# Fitting a nanobody to MazG

The nanobody covers a mostly helical surface of the bacterial nucleotide pyrophosphohydrolase MazG, where acidic and hydrophobic side chains lie beside a loop carrying a tryptophan. All structures and binding effects here are computed, not measured, and may be mistaken.

Target sequence: MAQLPEKPTLSDLQSYVAAVCQERGWTKDSPSEKFVLFIEEVGELAKAMRNAAGLYEEKAKQRDIDLEEEFADVLSYILDLANTFNIDLEKAFRAKEQVNETRVWE

Starting nanobody: QVQLVESGGGLVQAGGSLRLSCAASGIIRRILMMAWYRQDPGKQRALVARINKFGFTYYDDSVKGRFTISRDNAKNTVHLQMNSLKPEDTAVYYCNAFKSILSPDYWGQGTQVTVSS

Folding the sequences together gives this model.
């Protein structure tokens, strides 16, 4: 099983998710199949967020744990999708930020 | 927690069929992936087939067309129908599941499949 460094960079996270998906044979799913799974997990995050806000009956401690786990799960799907398209997320984020820094608000 | 119990292994002649079953405890709709692996002594487990919670499947090339994985979410079970068995299919078969990309793997105890010539 792949190992994650103590303070992982975004690249470390992408590499870790890629290795886990490779070991489990998940790299064979199409991008569309992966996207459907990602969207479902976003729905689970929304449910966890509503529970944390007290919109549904749940124990307070369980609500906090569920929310943290759903954020991690959603992130893992974003990392997997980025890997599927060979996107370096750090470089993409920096490139977008550089464009924004040169923008003139009108 | 997910607990997995396999059944259906045994001895069969080449060309024959077996159906492996794996019962998962817990709410199966939150199980992202269920899979069958097989292992020869001294080697790493190798993926045979997998199925996600929406029914999308993958098969190793060595079993494609001969094996069929299926999943019954209402019964919390996954099955591997193995047809046209070859002596090379002889191995211990393990049921595997995980709930998310970041969750730990859950494994069954394994079931022996032996295909005689």
């Amino acid at each position: 099983m792949a190992q994650l460094p103590e303070k992982p960079t975004l690249s470390d996270l992408q590499s870790y998710v890629a290795a886990v998906c490779q070991e489990r044979g998940w790299t064979k799913d199409s991008p569309s199949e992966k996207f459907v799974l990602f969207i479902e997990e976003v729905g689970e995050l929304a449910k966890a967020m509503r529970n944390a806000a007290g919109l549904y009956e749940e124990k307070a401690k369980q609500r906090d744990i569920d929310l943290e786990e759903e954020f991690a799960d959603v992130l893992s799907y974003i990392l997997d999708l980025a890997n599927t398209f060979n996107i370096d997320l750090e470089k993409a984020f920096r490139a977008k930020e550089q464009v924004n820094e040169t923008r003139v608000w009108e | 927690q997910v607990q997995l119990v396999e059944s259906g292994g045994g001895l069969v002649q080449a060309g024959g069929s077996l159906r492996l079953s794996c019962a998962a405890s817990g709410i199966i709709r939150r199980i992202l992936m269920m899979a069958w692996y097989r292992q020869d002594p001294g080697k790493q487990r190798a993926l045979v087939a997998r199925i996600n919670k929406f029914g999308f499947t993958y098969y190793d090339d060595s079993v494609k067309g001969r094996f069929t994985i299926s999943r019954d979410n209402a019964k919390n079970t996954v099955h591997l129908q193995m047809n046209s068995l070859k002596p090379e299919d002889t191995a211990v078969y393990y049921c595997n599941a995980f709930k998310s990309i970041l969750s730990p793997d859950y494994w069954g105890q394994g079931t022996q499949v032996t295909v005689s010539s």

Numbering is sequential along each chain, not by an antibody scheme. Each step mutates the reference, the best binder so far, beginning with the starting nanobody.

## Step 1: K53N+F98Y

Problem: What happens when CDR2 loses a positive charge and CDR3 gains a hydroxyl?

Solution: K53N+F98Y is predicted to be tolerated, but is not kept. Asn53 hydrogen bonds to target Glu40, replacing lysine's salt bridge and losing its contact with Leu37. Tyr98 adds a hydrogen bond to target Trp26, while binder Arg30 switches from target Glu44 and Glu70 to Glu40. These exchanges may cancel out.

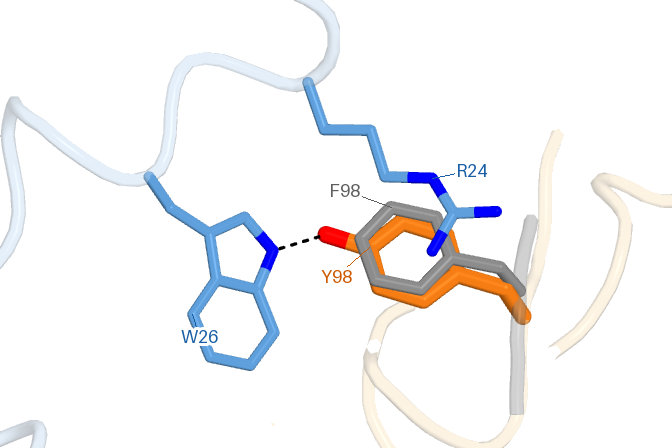
F98Y is shown with the old side chain gray, the new one orange, and target Arg24 and Trp26 blue. Each close-up shows one of several predicted models, with close polar atoms joined by dashes; the text counts only contacts that most of the models share.

## Step 2: M33A+N52T

Problem: What follows from shortening a CDR1 methionine and placing threonine in CDR2?

Solution: M33A+N52T ranks level with the reference, which stays. Ala33 gives up methionine's contact with target Trp26, and Thr52 finds no lasting partner where asparagine grazed target Asp29 and Leu37. Neither original side chain seems essential here.

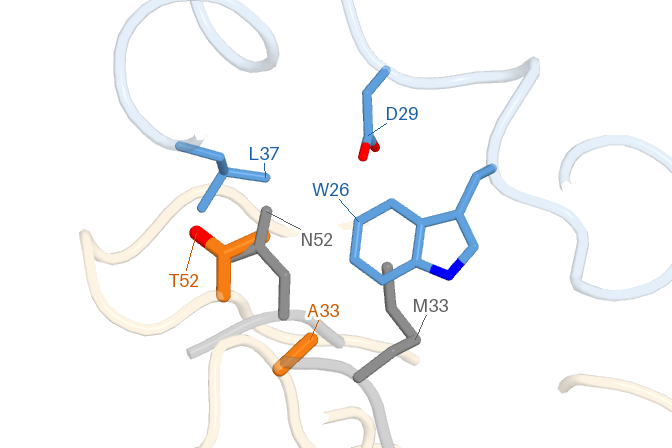
M33A+N52T appears with target Trp26, Asp29 and Leu37.

## Step 3: R29E

Problem: Does reversing a charge in CDR1 matter?

Solution: The predicted effect of R29E is neutral, and it is set aside. Neither arginine nor glutamate engages the target consistently, which probably explains the indifference.

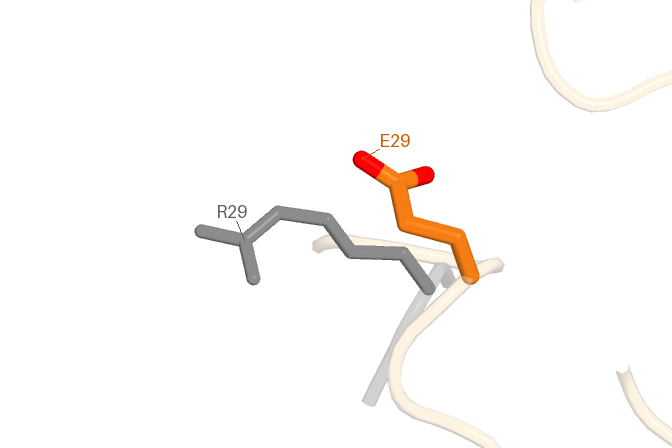
R29E is shown with no target residue near enough to draw.

## Step 4: F98Y+S103D

Problem: How does CDR3 respond to an extra hydroxyl and a negative charge?

Solution: F98Y+S103D ranks about the same, leaving the reference unchanged. Tyr98 lies against target Arg24 and Trp26 as phenylalanine did. Binder residue 103 hydrogen bonds to Arg24 through its backbone, which aspartate can do just as serine does.

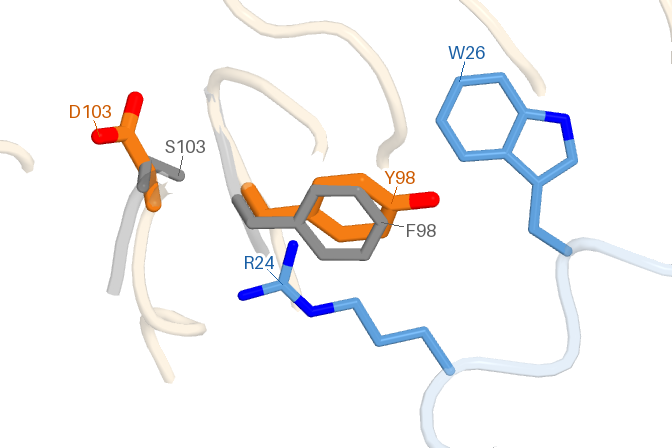
F98Y+S103D is drawn beside target Arg24 and Trp26.

## Step 5: N52T+F98Y

Problem: What do Thr52 and Tyr98 do together in the binder?

Solution: N52T+F98Y is predicted to be tolerated, without displacing the reference. Thr52 only brushes target Asp29, and Tyr98 keeps target Arg24 but loses Trp26. Binder Arg50 also loses its hydrogen bond to the backbone of target Gly25, at no evident net cost.

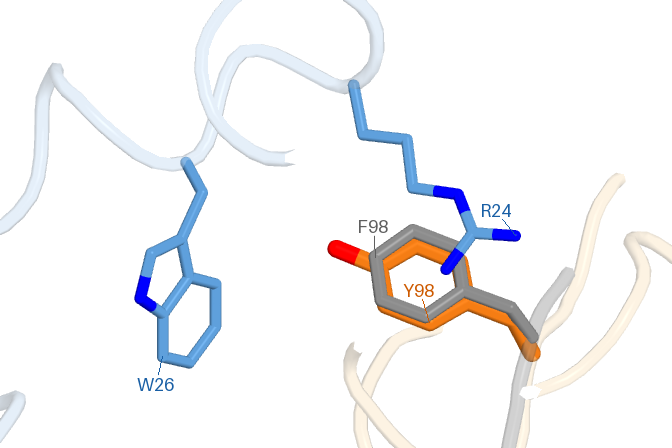
F98Y is seen with target Arg24 and Trp26.

## Step 6: L32G+S103D

Problem: What if a CDR1 side chain is removed while CDR3 takes an aspartate?

Solution: L32G+S103D has a neutral predicted effect and is not carried forward. Gly32 loses leucine's packing against target Trp26 and Leu37. Asp103 keeps its backbone bond but approaches the like charge of target Asp73. Binder Ile101 gains target Cys21, though the contacts do not fully explain the even result.

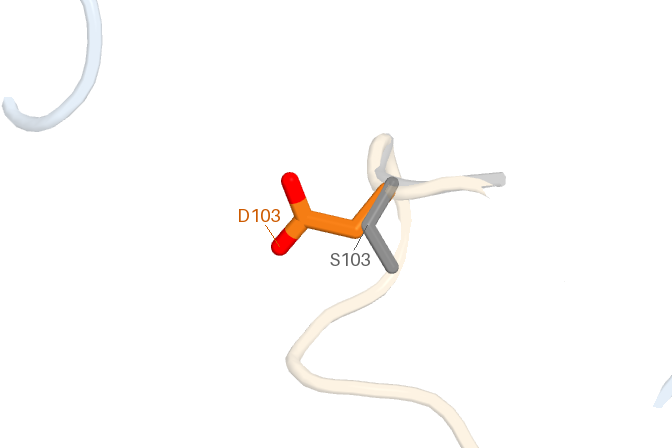
S103D appears with no target residue close enough to draw.

## Step 7: N52T+F56N

Problem: How does the binder fare with Thr52 and a polar replacement for a CDR2 ring?

Solution: N52T+F56N is predicted to be advantageous and becomes the reference. Where Phe56 rested against target Glu33, Asn56 hydrogen bonds to Glu33, Asp29 and the backbone of Lys28. Thr52 also bonds to target Asp29, which loses its salt bridge with binder Arg50. Small hydrogen bond donors plausibly suit this acidic patch. N52T brought no gain in earlier pairings, but neither mutation is tested alone, so the credit belongs to the pair.

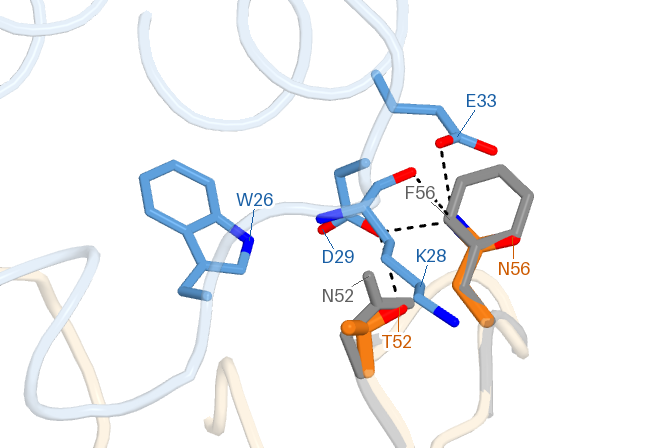
N52T+F56N is shown with target Trp26, Lys28, Asp29 and Glu33, the old binder superimposed on the new pose.

## Step 8: F54L

Problem: What does exchanging a CDR2 ring for leucine do?

Solution: With F54L the modelled interface deteriorates, so Phe54 stays. Its ring spans target Asp29, Glu33, Val36 and Leu37, whereas leucine reaches only Glu33 and Leu37. Nearby, binder Asn56 loses hold of target Lys28. The ring's breadth probably helps seat CDR2 against the helix.

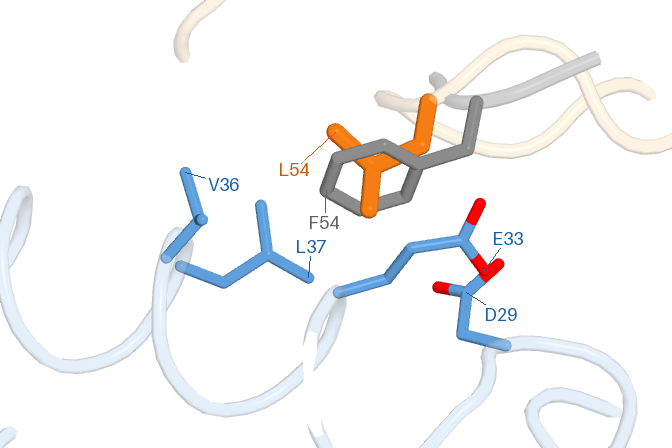
F54L is drawn with target Asp29, Glu33, Val36 and Leu37.

## Step 9: L102Y

Problem: How does tyrosine compare with leucine in CDR3?

Solution: L102Y ranks lower and is dropped. Leu102 nestles against target Ala72 and Ser76, while tyrosine trades Ala72 for Tyr16. Binder Leu32 and Ser100 also lose their respective contacts with target Leu37 and Tyr77, suggesting that the larger side chain shifts the fit.

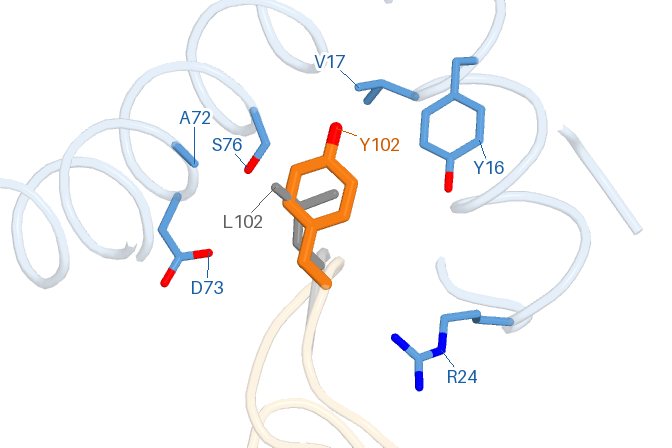
L102Y appears among target Tyr16, Val17, Arg24, Ala72, Asp73 and Ser76.

## Step 10: R30Q

Problem: What happens when the binder's Arg30 becomes uncharged?

Solution: R30Q is predicted to be tolerated, but is not adopted. In the current reference, Arg30 forms a salt bridge with target Glu41 and leans on Glu44. Glutamine only skims these and Glu40. The salt bridge may be worth little, as is common where water competes for charges.

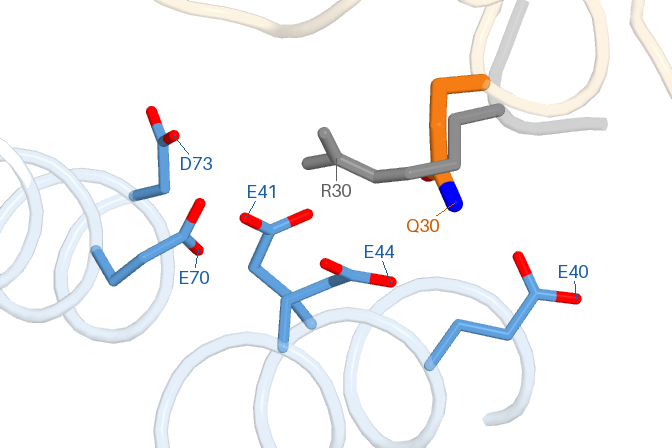
R30Q is shown with target Glu40, Glu41, Glu44, Glu70 and Asp73.

## Step 11: R30H

Problem: What does histidine do at the same CDR1 position?

Solution: R30H also ranks level, and the reference stands. Histidine loses the salt bridge and merely grazes target Glu44, again suggesting that this position contributes little.

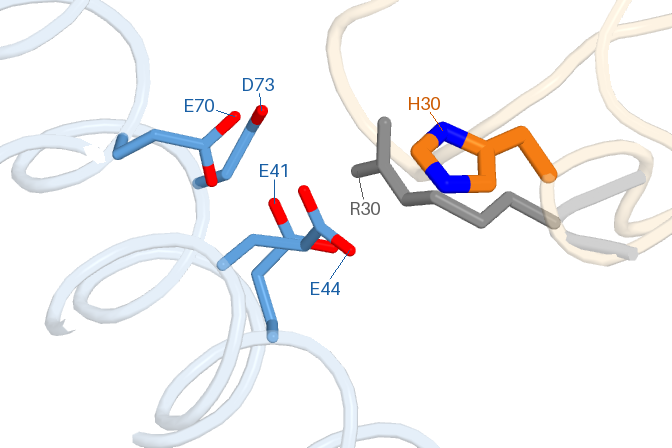
R30H is seen near target Glu41, Glu44, Glu70 and Asp73.

## Step 12: F54Y+S103Y

Problem: What comes of placing tyrosines in both CDR2 and CDR3?

Solution: F54Y+S103Y is predicted to destabilize the complex severely and is rejected. The variant cannot be placed reliably on the target, so no new contacts explain the result. A hydroxyl might fit poorly where Phe54 meets target Asp29 and Glu33, or Tyr103 might crowd target Arg24, but the two effects cannot be separated.

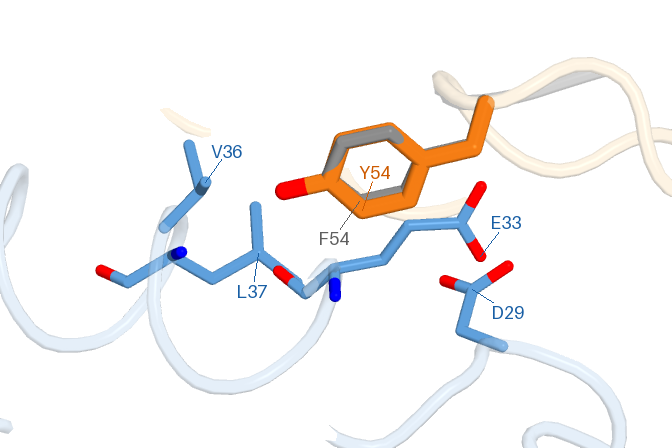
F54Y is overlaid on the earlier design's pose, with target Asp29, Glu33, Val36 and Leu37.

## Step 13: F98L

Problem: What changes when CDR3's phenylalanine becomes leucine?

Solution: The predicted effect of F98L is negative, so Phe98 remains. Leucine touches both target Arg24 and Trp26, where the reference's ring touches only Arg24, although binder Ser100 loses target Tyr77. The contacts offer no clear explanation. Since variants with tyrosine are tolerated, a flat ring may suit the arginine better.

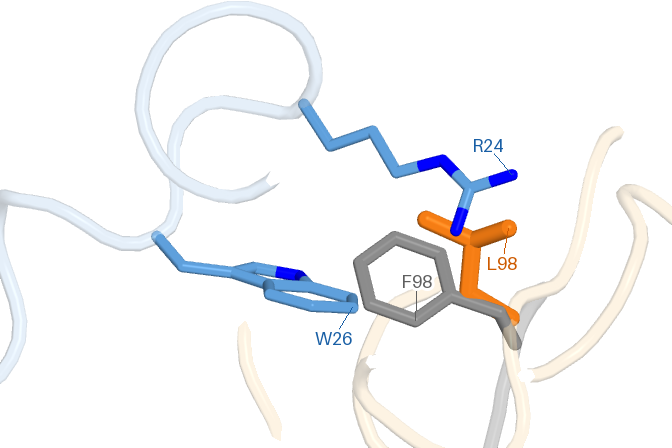
F98L is drawn beside target Arg24 and Trp26.

## Step 14: S100V+I101V

Problem: How do two neighboring valines fare in CDR3?

Solution: S100V+I101V ranks far lower and is discarded. Ile101 fills a largely hydrophobic site formed by target Val17, Cys21, Trp26, Ser76, Tyr77 and Asp80, of which the shorter valine reaches only Trp26. Val100 adds contact with target Asp73, and both backbone bonds to target Arg24 survive. An underfilled site is a likely cause, but neither mutation is isolated.

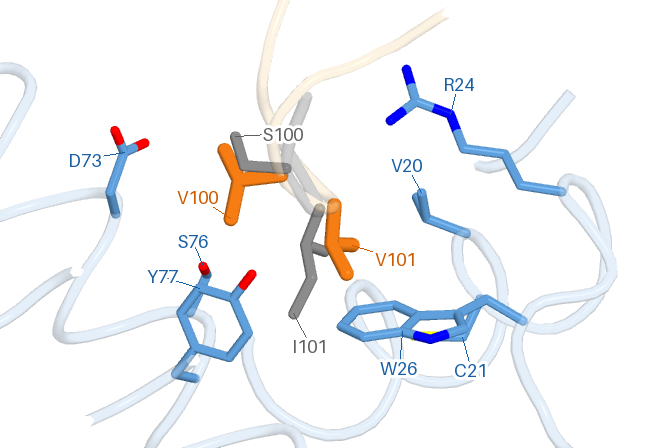
S100V+I101V appears with target Val20, Cys21, Arg24, Trp26, Asp73, Ser76 and Tyr77.

## Step 15: R50G

Problem: What results from replacing a CDR2 arginine with glycine?

Solution: With R50G the modelled interface improves greatly, making this the reference. Arg50, without its salt bridge since step 7, only rested against target Gly25. Glycine makes no lasting contact itself, but binder Met33 now reaches Gly25 and binder Phe98 regains target Trp26, while Asn56 loses its bond to the target's Lys28 backbone. Removing a bulky, unpaired charge may let the target loop settle closer.

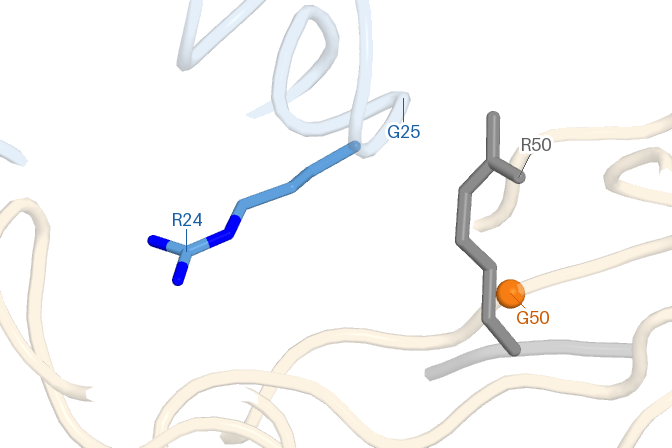
R50G is shown next to target Arg24 and Gly25.

## Step 16: R29Q+F98L

Problem: How does the binder's Leu98 behave in this background, alongside a CDR1 glutamine?

Solution: R29Q+F98L is predicted to be damaging and is not kept. Residue 29 still has no steady partner, while Leu98 loses target Trp26. Binder Ser100 and Ile101 both lose their backbone bonds to target Arg24. Steps 3 and 13 point to F98L as the likelier cause.

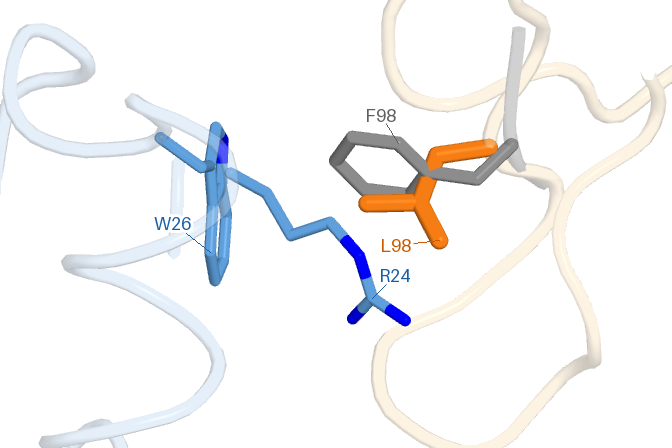
F98L is seen with target Arg24 and Trp26.

## What this target wants from a binder

The best design carries R50G+N52T+F56N. It ranks far higher than the start, and its interface is predicted with confidence.

Final nanobody: QVQLVESGGGLVQAGGSLRLSCAASGIIRRILMMAWYRQDPGKQRALVAGITKFGNTYYDDSVKGRFTISRDNAKNTVHLQMNSLKPEDTAVYYCNAFKSILSPDYWGQGTQVTVSS

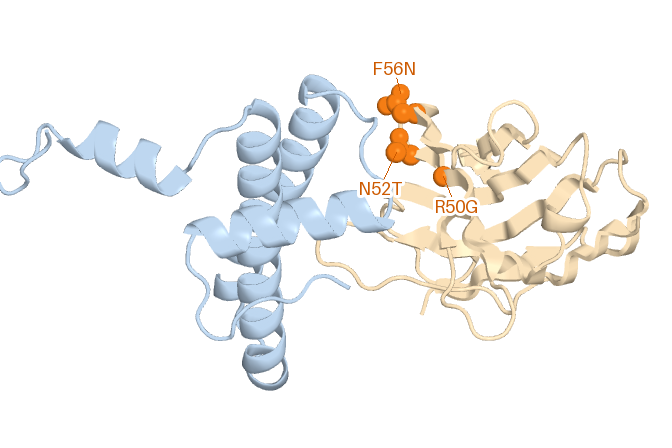
The final complex shows the target in pale blue and the binder in pale orange, with side chains changed from the start as orange spheres.

In CDR3, the predictions favor an aromatic residue at 98 against target Arg24 and Trp26, isoleucine at 101 filling the hydrophobic site, and leucine at 102 over target Ala72 and Ser76. Target Arg24 is held by the backbones of binder residues 100, 101 and 103 and by a salt bridge from Asp105.

In CDR2, they favor phenylalanine at 54 across target Val36 and Leu37, with small polar side chains at 52 and 56 facing target Asp29 and Glu33. With that pair in place, glycine is preferred to arginine at 50. Charge at CDR1 positions 29 and 30 appears to matter little.

The predictions argue against leucine at 54 or 98, tyrosine at 102, and especially the combinations F54Y+S103Y and S100V+I101V.